The target was an AsnC family transcriptional regulator from Rhizobium, or possibly one domain of it.

Target sequence: MHPIFVQLQCAPGKTYEVADAVYQTELVSELYSTSGEYDLMLKVYIQEGQDIGKFINDNIANIPGIVRSLTTLTFKAF

Starting nanobody (VHH), numbered sequentially along the chain: QVQLVESGGGSVQPGESLRLSCQASGRALKFFFMAWYRQAPGKQRELVARILINGVTKYGDSAWGRFTISRDNTRNTVYLQMTSLNVEDTAVYYCNGILMDDGVIRRSQVYWGRGTQVTVSS

The predicted pose of the binder on its target:
């Protein structure tokens, strides 16, 4: 298993609601409040060979209050 | 060390009201997403109510319209006001907190109280 990072931009005033909904999926290991263009950063562990696009679409992208997302893949920890 | 302690449980008759309290210690309540869960004998634990850090509330199906969750961050206490109680509300009620520590939520930062018994009998 290795981590990927998903950043979420939330609708105005919806960041806590999105954070709660994301956490309740039980799919994220850590969730961070962030500054800049995005409001939340999720650390998610995935299995080797897992379809990451389907994972995001099925579990994250459909949560009310998310305006857009950015997924950052990882290859190897230094 | 974070601790959550429930109080206010007891025995009541159908139709009566009861207010549960959950006192947090070790960290300020304002950093927690808080919830009440309950577990009746032979049933799975179920959500009763949640209150988010920003005060937004959510209710489970069994609580809708009869129960109100609230928080008082100055007293470090979360409340569950229960009205129109019936026998099906008999359960152990558990306080739950998810700590947002320095802007971060981790799975290791979830806390549960010991529970308080509510019994509704005619």
């Amino acid at each position: 298993m290795h981590p990927i990072f998903v950043q979420l931009q939330c609708a105005p005033g919806k960041t806590y609601e999105v954070a709660d909904a994301v956490y309740q999926t039980e799919l994220v290991s850590e969730l961070y409040s962030t500054s800049g263009e995005y409001d939340l950063m999720l650390k998610v562990y995935i299995q080797e060979g897992q379809d990451i696009g389907k994972f995001i679409n099925d579990n994250i992208a459909n949560i009310p209050g998310i305006v857009r997302s950015l997924t950052t893949l990882t290859f190897k920890a230094f | 060390q974070v601790q959550l302690v429930e109080s206010g449980g007891g025995s009541v008759q159908p139709g009566e009201s009861l207010r549960l309290s959950c006192q947090a210690s070790g960290r300020a309540l304002k950093f927690f997403f808080m919830a009440w869960y309950r577990q009746a004998p032979g049933k799975q634990r179920e959500l009763v109510a949640r209150i988010l850090i920003n005060g937004v509330t959510k209710y489970g199906d069994s609580a809708w319209g009869r129960f109100t969750i609230s928080r008082d961050n100055t007293r470090n206490t979360v409340y569950l006001q229960m009205t129109s109680l019936n026998v099906e509300d008999t359960a152990v009620y558990y306080c739950n907190g998810i700590l947002m520590d320095d802007g971060v939520i981790r799975r290791s930062q979830v806390y549960w109280g010991r529970g308080t018994q509510v019994t509704v009998s005619s």

All structures and outcomes described here are predictions from a structural model, and none was verified by measurement.

The first round tested V110I in the nanobody's CDR3, where Val110 packed against Tyr23 on a helix of the target. The modelled interface deteriorated, and the starting design remained the incumbent, the best design so far. The variant could not be placed on the target with confidence. Isoleucine is only one carbon larger than valine, so the space beside Tyr23 may have had little room for extra hydrophobic bulk.

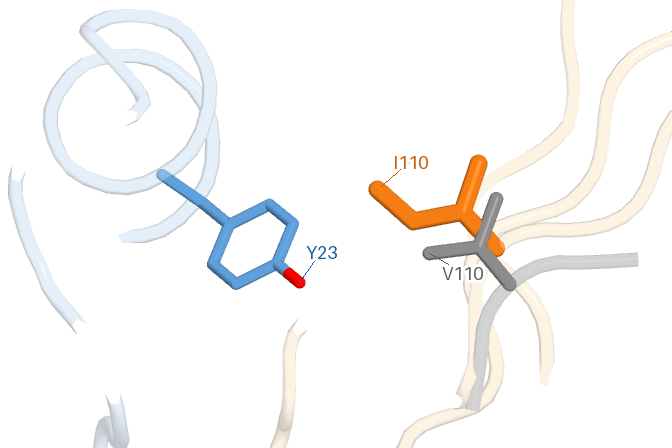
V110I is shown beside the target's Tyr23, with the old side chain in gray, the new one in orange and target residues in blue. Here and below, any dashes link polar atoms that lie close in one sampled model; the description keeps to bonds found in a majority of the models.

Round 2 made R50Q in CDR2. The binder's Arg50 formed a salt bridge with the target's Asp20 and lay against its Gln24. This mutation was predicted to destabilize the complex severely, and it was discarded. No reliable binding mode emerged. Glutamine can still form hydrogen bonds, but it is shorter than arginine and uncharged, which suggests that Asp20 needed a positive partner able to reach it.

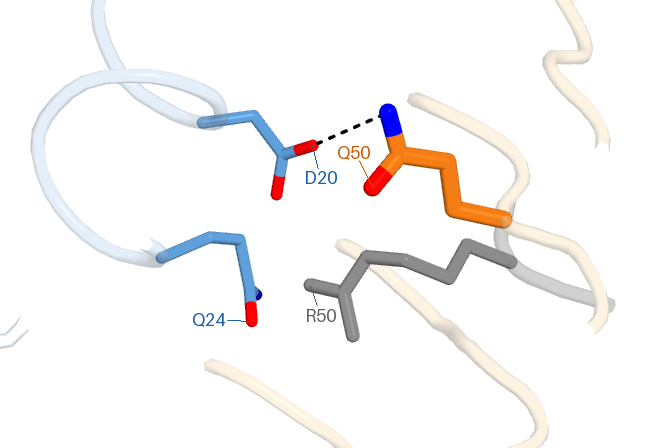
R50Q is shown with Asp20 and Gln24 of the target.

In round 3, F31Y added a hydroxyl group to CDR1's Phe31, which had no consistent contact with the target. The modelled interaction was essentially unchanged, so the incumbent stayed. Tyr31 found no steady partner either, and a small change away from the contact surface probably had little to act on.

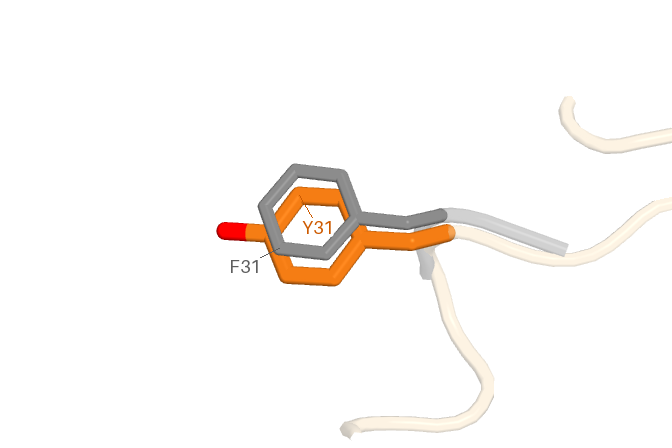
F31Y is shown with no target residue near enough to draw.

Round 4 tried N54S at a CDR2 asparagine that rested against the target's helical Tyr16. The variant underperformed in silico and was set aside. Its position on the target was uncertain. Serine is shorter and lacks asparagine's flat end group, so it may have covered less of the tyrosine ring.

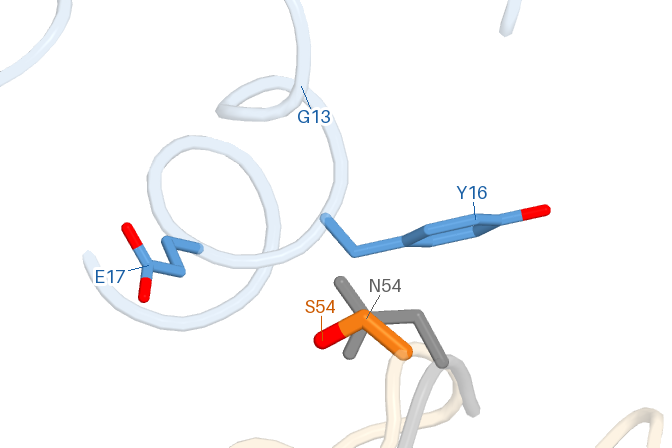
N54S is shown near the target's Gly13, Tyr16 and Glu17.

Round 5 turned to CDR3 with G103S. The binder's Gly103 made a backbone-to-backbone hydrogen bond with Ser33, in a strand of the target. The modelled interaction got weaker, and glycine was retained. The model did not settle on a pose for the variant. Although a backbone bond needs no particular side chain, glycine can adopt angles that strain other residues, and the loop may have relied on that freedom.

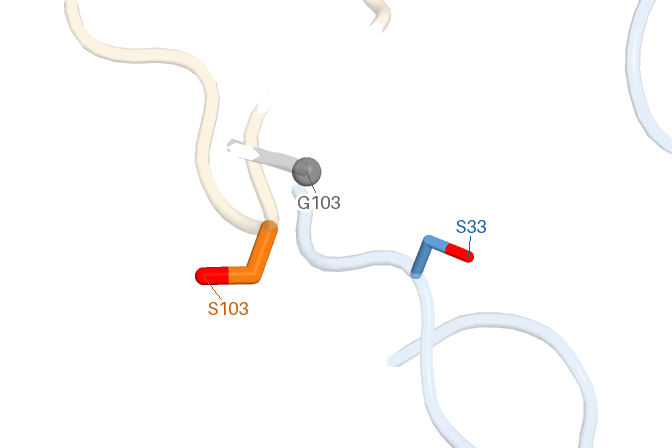
G103S is shown next to the target's Ser33.

Round 6 combined L52R+I53H+V104N+I105Y. In CDR2, Leu52 packed against the target's Glu17 and Asp20, and Ile53 against its Tyr16. In CDR3, Val104 touched the target's Tyr32, while Ile105 lay against Tyr23 and Leu31 and shared a backbone hydrogen bond with the latter. The modelled interface deteriorated sharply, and all four mutations were dropped. No dependable arrangement of the complex was found. Replacing aliphatic side chains with more polar or bulkier ones plausibly disrupted packing in both loops, but the blame could not be assigned to any one mutation.

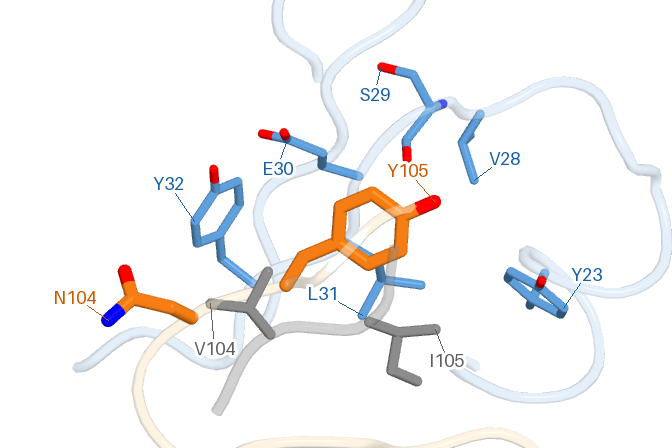
I105Y and V104N are overlaid on the earlier design's pose, with the target's Tyr23 and the stretch from Val28 to Tyr32.

Round 7 introduced V110Y, placing an aromatic ring where the binder's valine met the target's Tyr23. This variant underperformed by a wide margin in silico and was not kept. It could not be docked convincingly. Neighbouring tyrosines can stack, but only when space and orientation allow. Together with V110I, the result suggested that enlarging this side chain crowded the site.

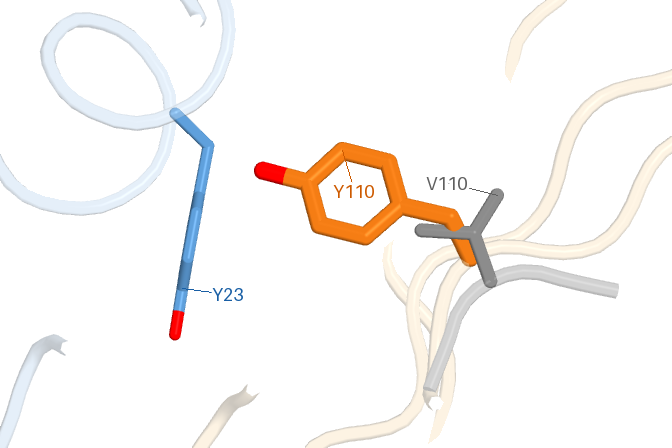
V110Y is shown alongside Tyr23 of the target.

Round 8 brought together N54D+D102G+I105L+V110D. The binder's Asn54 touched the target's Tyr16, and Asp102 in CDR3 had no steady contact. Ile105 packed on the target's Tyr23 and Leu31 and bonded to the Leu31 backbone, while Val110 also leaned on Tyr23. The set was predicted to stabilize the complex, and this design became the incumbent.

Asp54, close to asparagine in shape, kept the contact with Tyr16. Leu105 preserved both the packing and the backbone bond, Gly102 stayed clear of the target, and Asp110 only grazed Tyr23. The larger changes involved unmutated CDR3 residues. The backbone of Arg106 gained a hydrogen bond to Tyr23, and Arg107 gave up its bond to the target's Glu26 backbone, instead packing against Tyr23 and bonding to its backbone. The loop had apparently settled more closely around that tyrosine, though no single mutation could be credited.

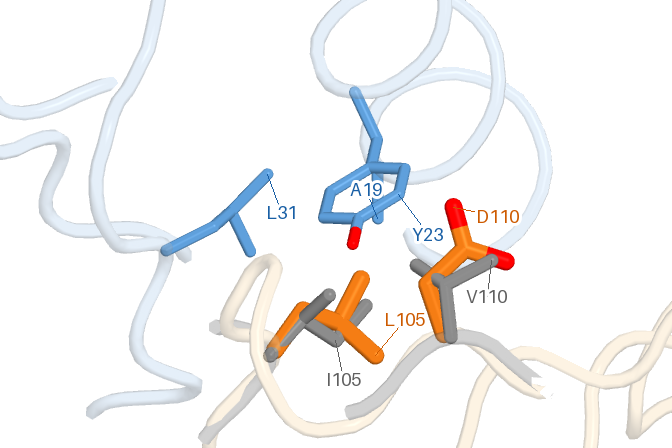
I105L and V110D are shown with the target's Ala19, Tyr23 and Leu31.

Round 9 applied L52H to the new incumbent, in which Leu52 sat against the target's helix at Glu17 and Asp20. The modelled interaction became much weaker, so leucine stayed. The histidine variant had no well-defined pose. Acidic neighbours might seem to invite a polar partner, but they also have carbon atoms to pack against, and leucine probably fitted that surface better than a rigid, polar ring.

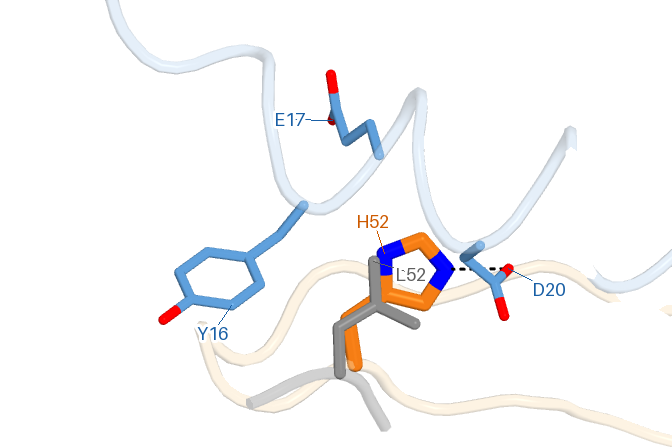
L52H is shown facing the target's Tyr16, Glu17 and Asp20.

In round 10, F33E replaced the CDR1 phenylalanine that covered the target's Tyr16 and Asp20. A large destabilization of the complex was predicted, and the mutation was rejected. The model was unsure where the variant would sit. Glutamate removed a broad hydrophobic face and would have brought a negative charge close to Asp20, and either effect could have accounted for the loss.

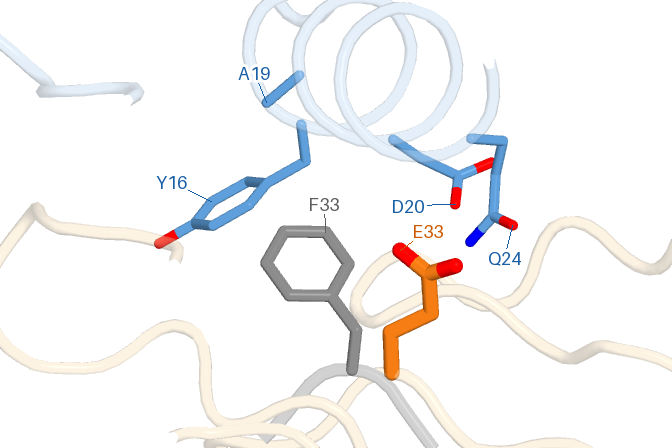
F33E is shown with Tyr16, Ala19, Asp20 and Gln24 of the target.

Round 11 tested Q109N, shortening a CDR3 side chain that made no lasting contact with the target. The modelled interface improved, and the variant took over as the incumbent. Asn109 did not engage the target either, but the nearby Arg107 gained a hydrogen bond to the backbone of the target's Val28. The benefit was probably indirect, perhaps a small adjustment of the loop that positioned the arginine better.

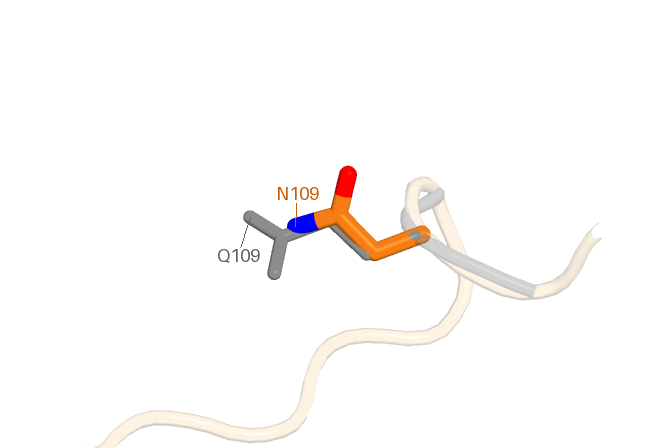
Q109N is shown without target residues, as none lies close enough to draw.

Round 12 made I98W in CDR3, where Ile98 packed against the target's Tyr23. The variant outperformed the incumbent in silico and replaced it. Trp98 kept the Tyr23 contact and also reached Asp20 and Gln24, while the binder's Arg50 now packed against Asp20 in addition to forming its salt bridge. These target residues lie on one face of a helix, and the broad indole ring likely filled space along that face which isoleucine had left open.

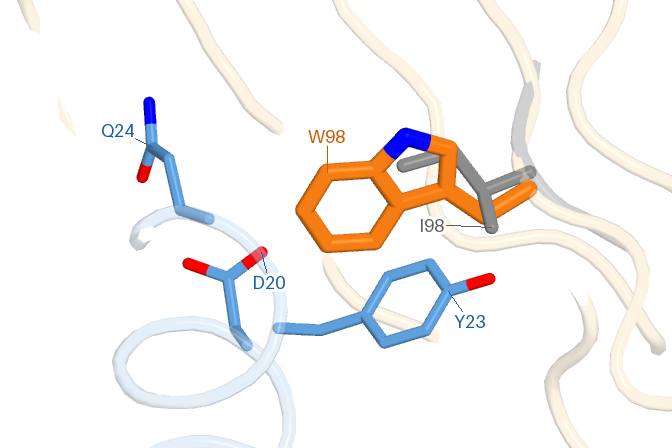
I98W is shown with the target's Asp20, Tyr23 and Gln24.

Round 13 examined R107G. By then the binder's Arg107 packed against the target's Tyr23, bonded to it through its own backbone, and used its side chain to hydrogen-bond with the backbones of Tyr23 and Val28. The modelled interface deteriorated greatly, and arginine was kept. No trustworthy pose was obtained. Glycine could supply neither the packing nor the side-chain bonds, and its flexibility may also have loosened the loop.

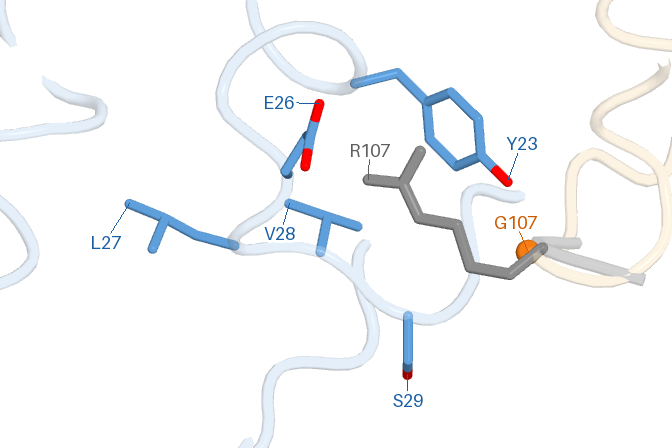
R107G is superimposed on the earlier design's pose, with the target's Tyr23 and the stretch from Glu26 to Ser29.

Round 14 combined F33W+L52S+L105I+R107Q. The binder's Phe33 lay on the target's Tyr16 and Asp20, and Leu52 now touched Tyr16 as well as Glu17 and Asp20. Leu105 held its contacts with the target's Tyr23 and Leu31, and Arg107 its bonds to Tyr23 and Val28. The combination fell far short of the incumbent in silico and was abandoned. Its placement on the target was unresolved. Isoleucine at position 105 had been compatible with the starting pose, so lost packing at 52, lost reach and charge at 107, or crowding at 33 seemed likelier causes, but the round did not separate them.

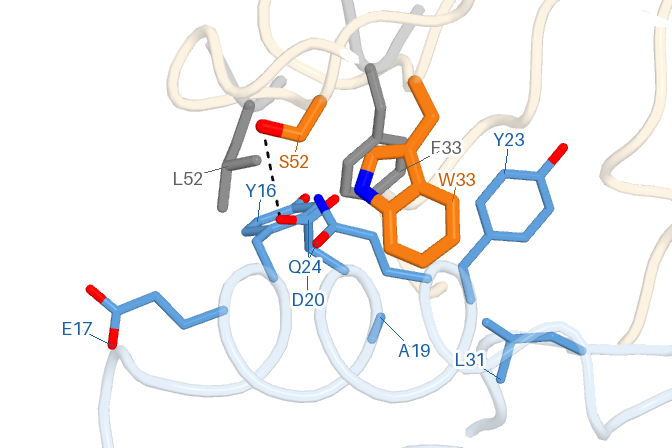
F33W and L52S are shown among the target's Tyr16, Glu17, Ala19, Asp20, Tyr23, Gln24 and Leu31.

Round 15 tried D110T. In the incumbent, the binder's Asp110 had come to form a hydrogen bond with the target's Tyr23. The modelled interaction got far weaker, and aspartate remained. Thr110 still bonded to Tyr23, but the surrounding contacts shifted. Trp98 left the target's Asp20 and Gln24 and touched Leu31, Leu105 lost its packing on Tyr23, and Arg107 gained a backbone bond to the target's Ser29. Aspartate's charge or shape may have held CDR3 in a more favorable arrangement, which preserving the hydrogen bond alone did not achieve.

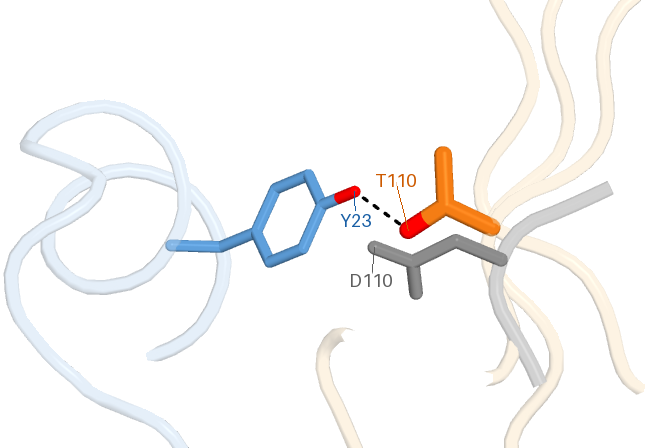
D110T is shown beside the target's Tyr23.

In round 16, G103M put a long side chain on the CDR3 glycine whose backbone bonded to the target's Ser33. The mutation was predicted to destabilize the complex and was not carried forward. Met103 kept the backbone bond and even added packing against Ser33, so the contacts did not explain the decline. Because serine had also fared worse here, the loop's shape may simply have favored glycine.

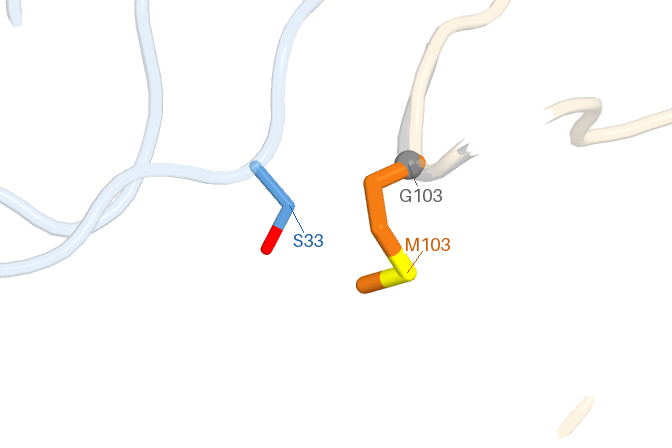
G103M is shown with Ser33 of the target.

Round 17 reversed a charge with R106D. The binder's Arg106 packed against Glu30 on the target's strand and formed a salt bridge with it, while its backbone bonded to Tyr23. The variant underperformed heavily in silico, leaving the incumbent in place. The model gave no clear binding geometry. Aspartate most likely turned attraction to Glu30 into repulsion and was too short to reproduce the packing.

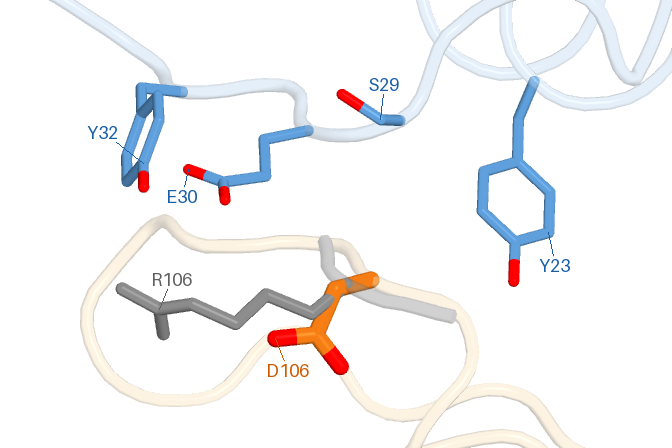
R106D is shown near the target's Tyr23, Ser29, Glu30 and Tyr32.

The best design overall was the one from round 12, carrying N54D+I98W+D102G+I105L+Q109N+V110D. It far outperformed the starting nanobody in silico, and its interface was predicted with confidence.

Final sequence: QVQLVESGGGSVQPGESLRLSCQASGRALKFFFMAWYRQAPGKQRELVARILIDGVTKYGDSAWGRFTISRDNTRNTVYLQMTSLNVEDTAVYYCNGWLMDGGVLRRSNDYWGRGTQVTVSS

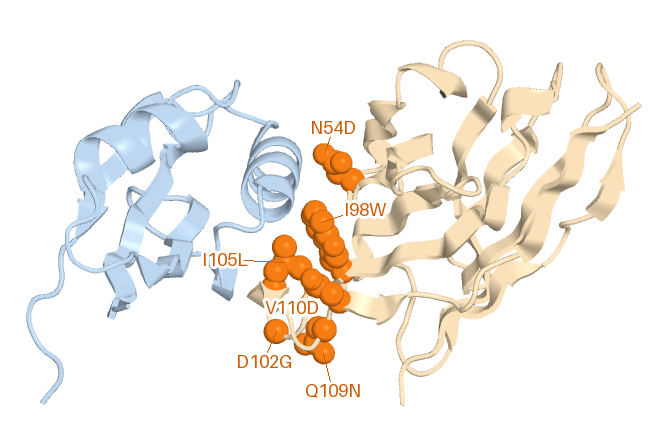
The final complex is shown with the target in pale blue, the binder in pale orange and the side chains that differ from the start as orange spheres.

The predictions favored a binder that covered the target's helix from Tyr16 to Gln24 while pairing with the neighbouring strand. On the helix, they favored hydrophobic packing from the binder's Phe33 and Leu52, a broad aromatic ring at position 98, and asparagine or aspartate at 54 against the target's Tyr16. Ile53 and Val56 added packing, and Arg50 and Lys58 supplied positive charge to the target's Asp20, although of these four only Arg50 was tested alone.

Along the strand, the preferred CDR3 had glycine at 103, aliphatic residues at 104 and 105, backbone bonds to the target's Leu31 and Ser33, and Arg106 opposite its Glu30. Met100 also touched the target's Ser33 in the final model. The target's Tyr23 was the hub, engaged by the binder's Trp98, Leu105, Arg106, Arg107 and Asp110, with Asn109 apparently helping indirectly. The predictions argued against removing the arginines, putting negative charge at 33 or 106, making 52 polar, shrinking 54 to serine, adding a side chain at 103, or using threonine or larger hydrophobic residues at 110.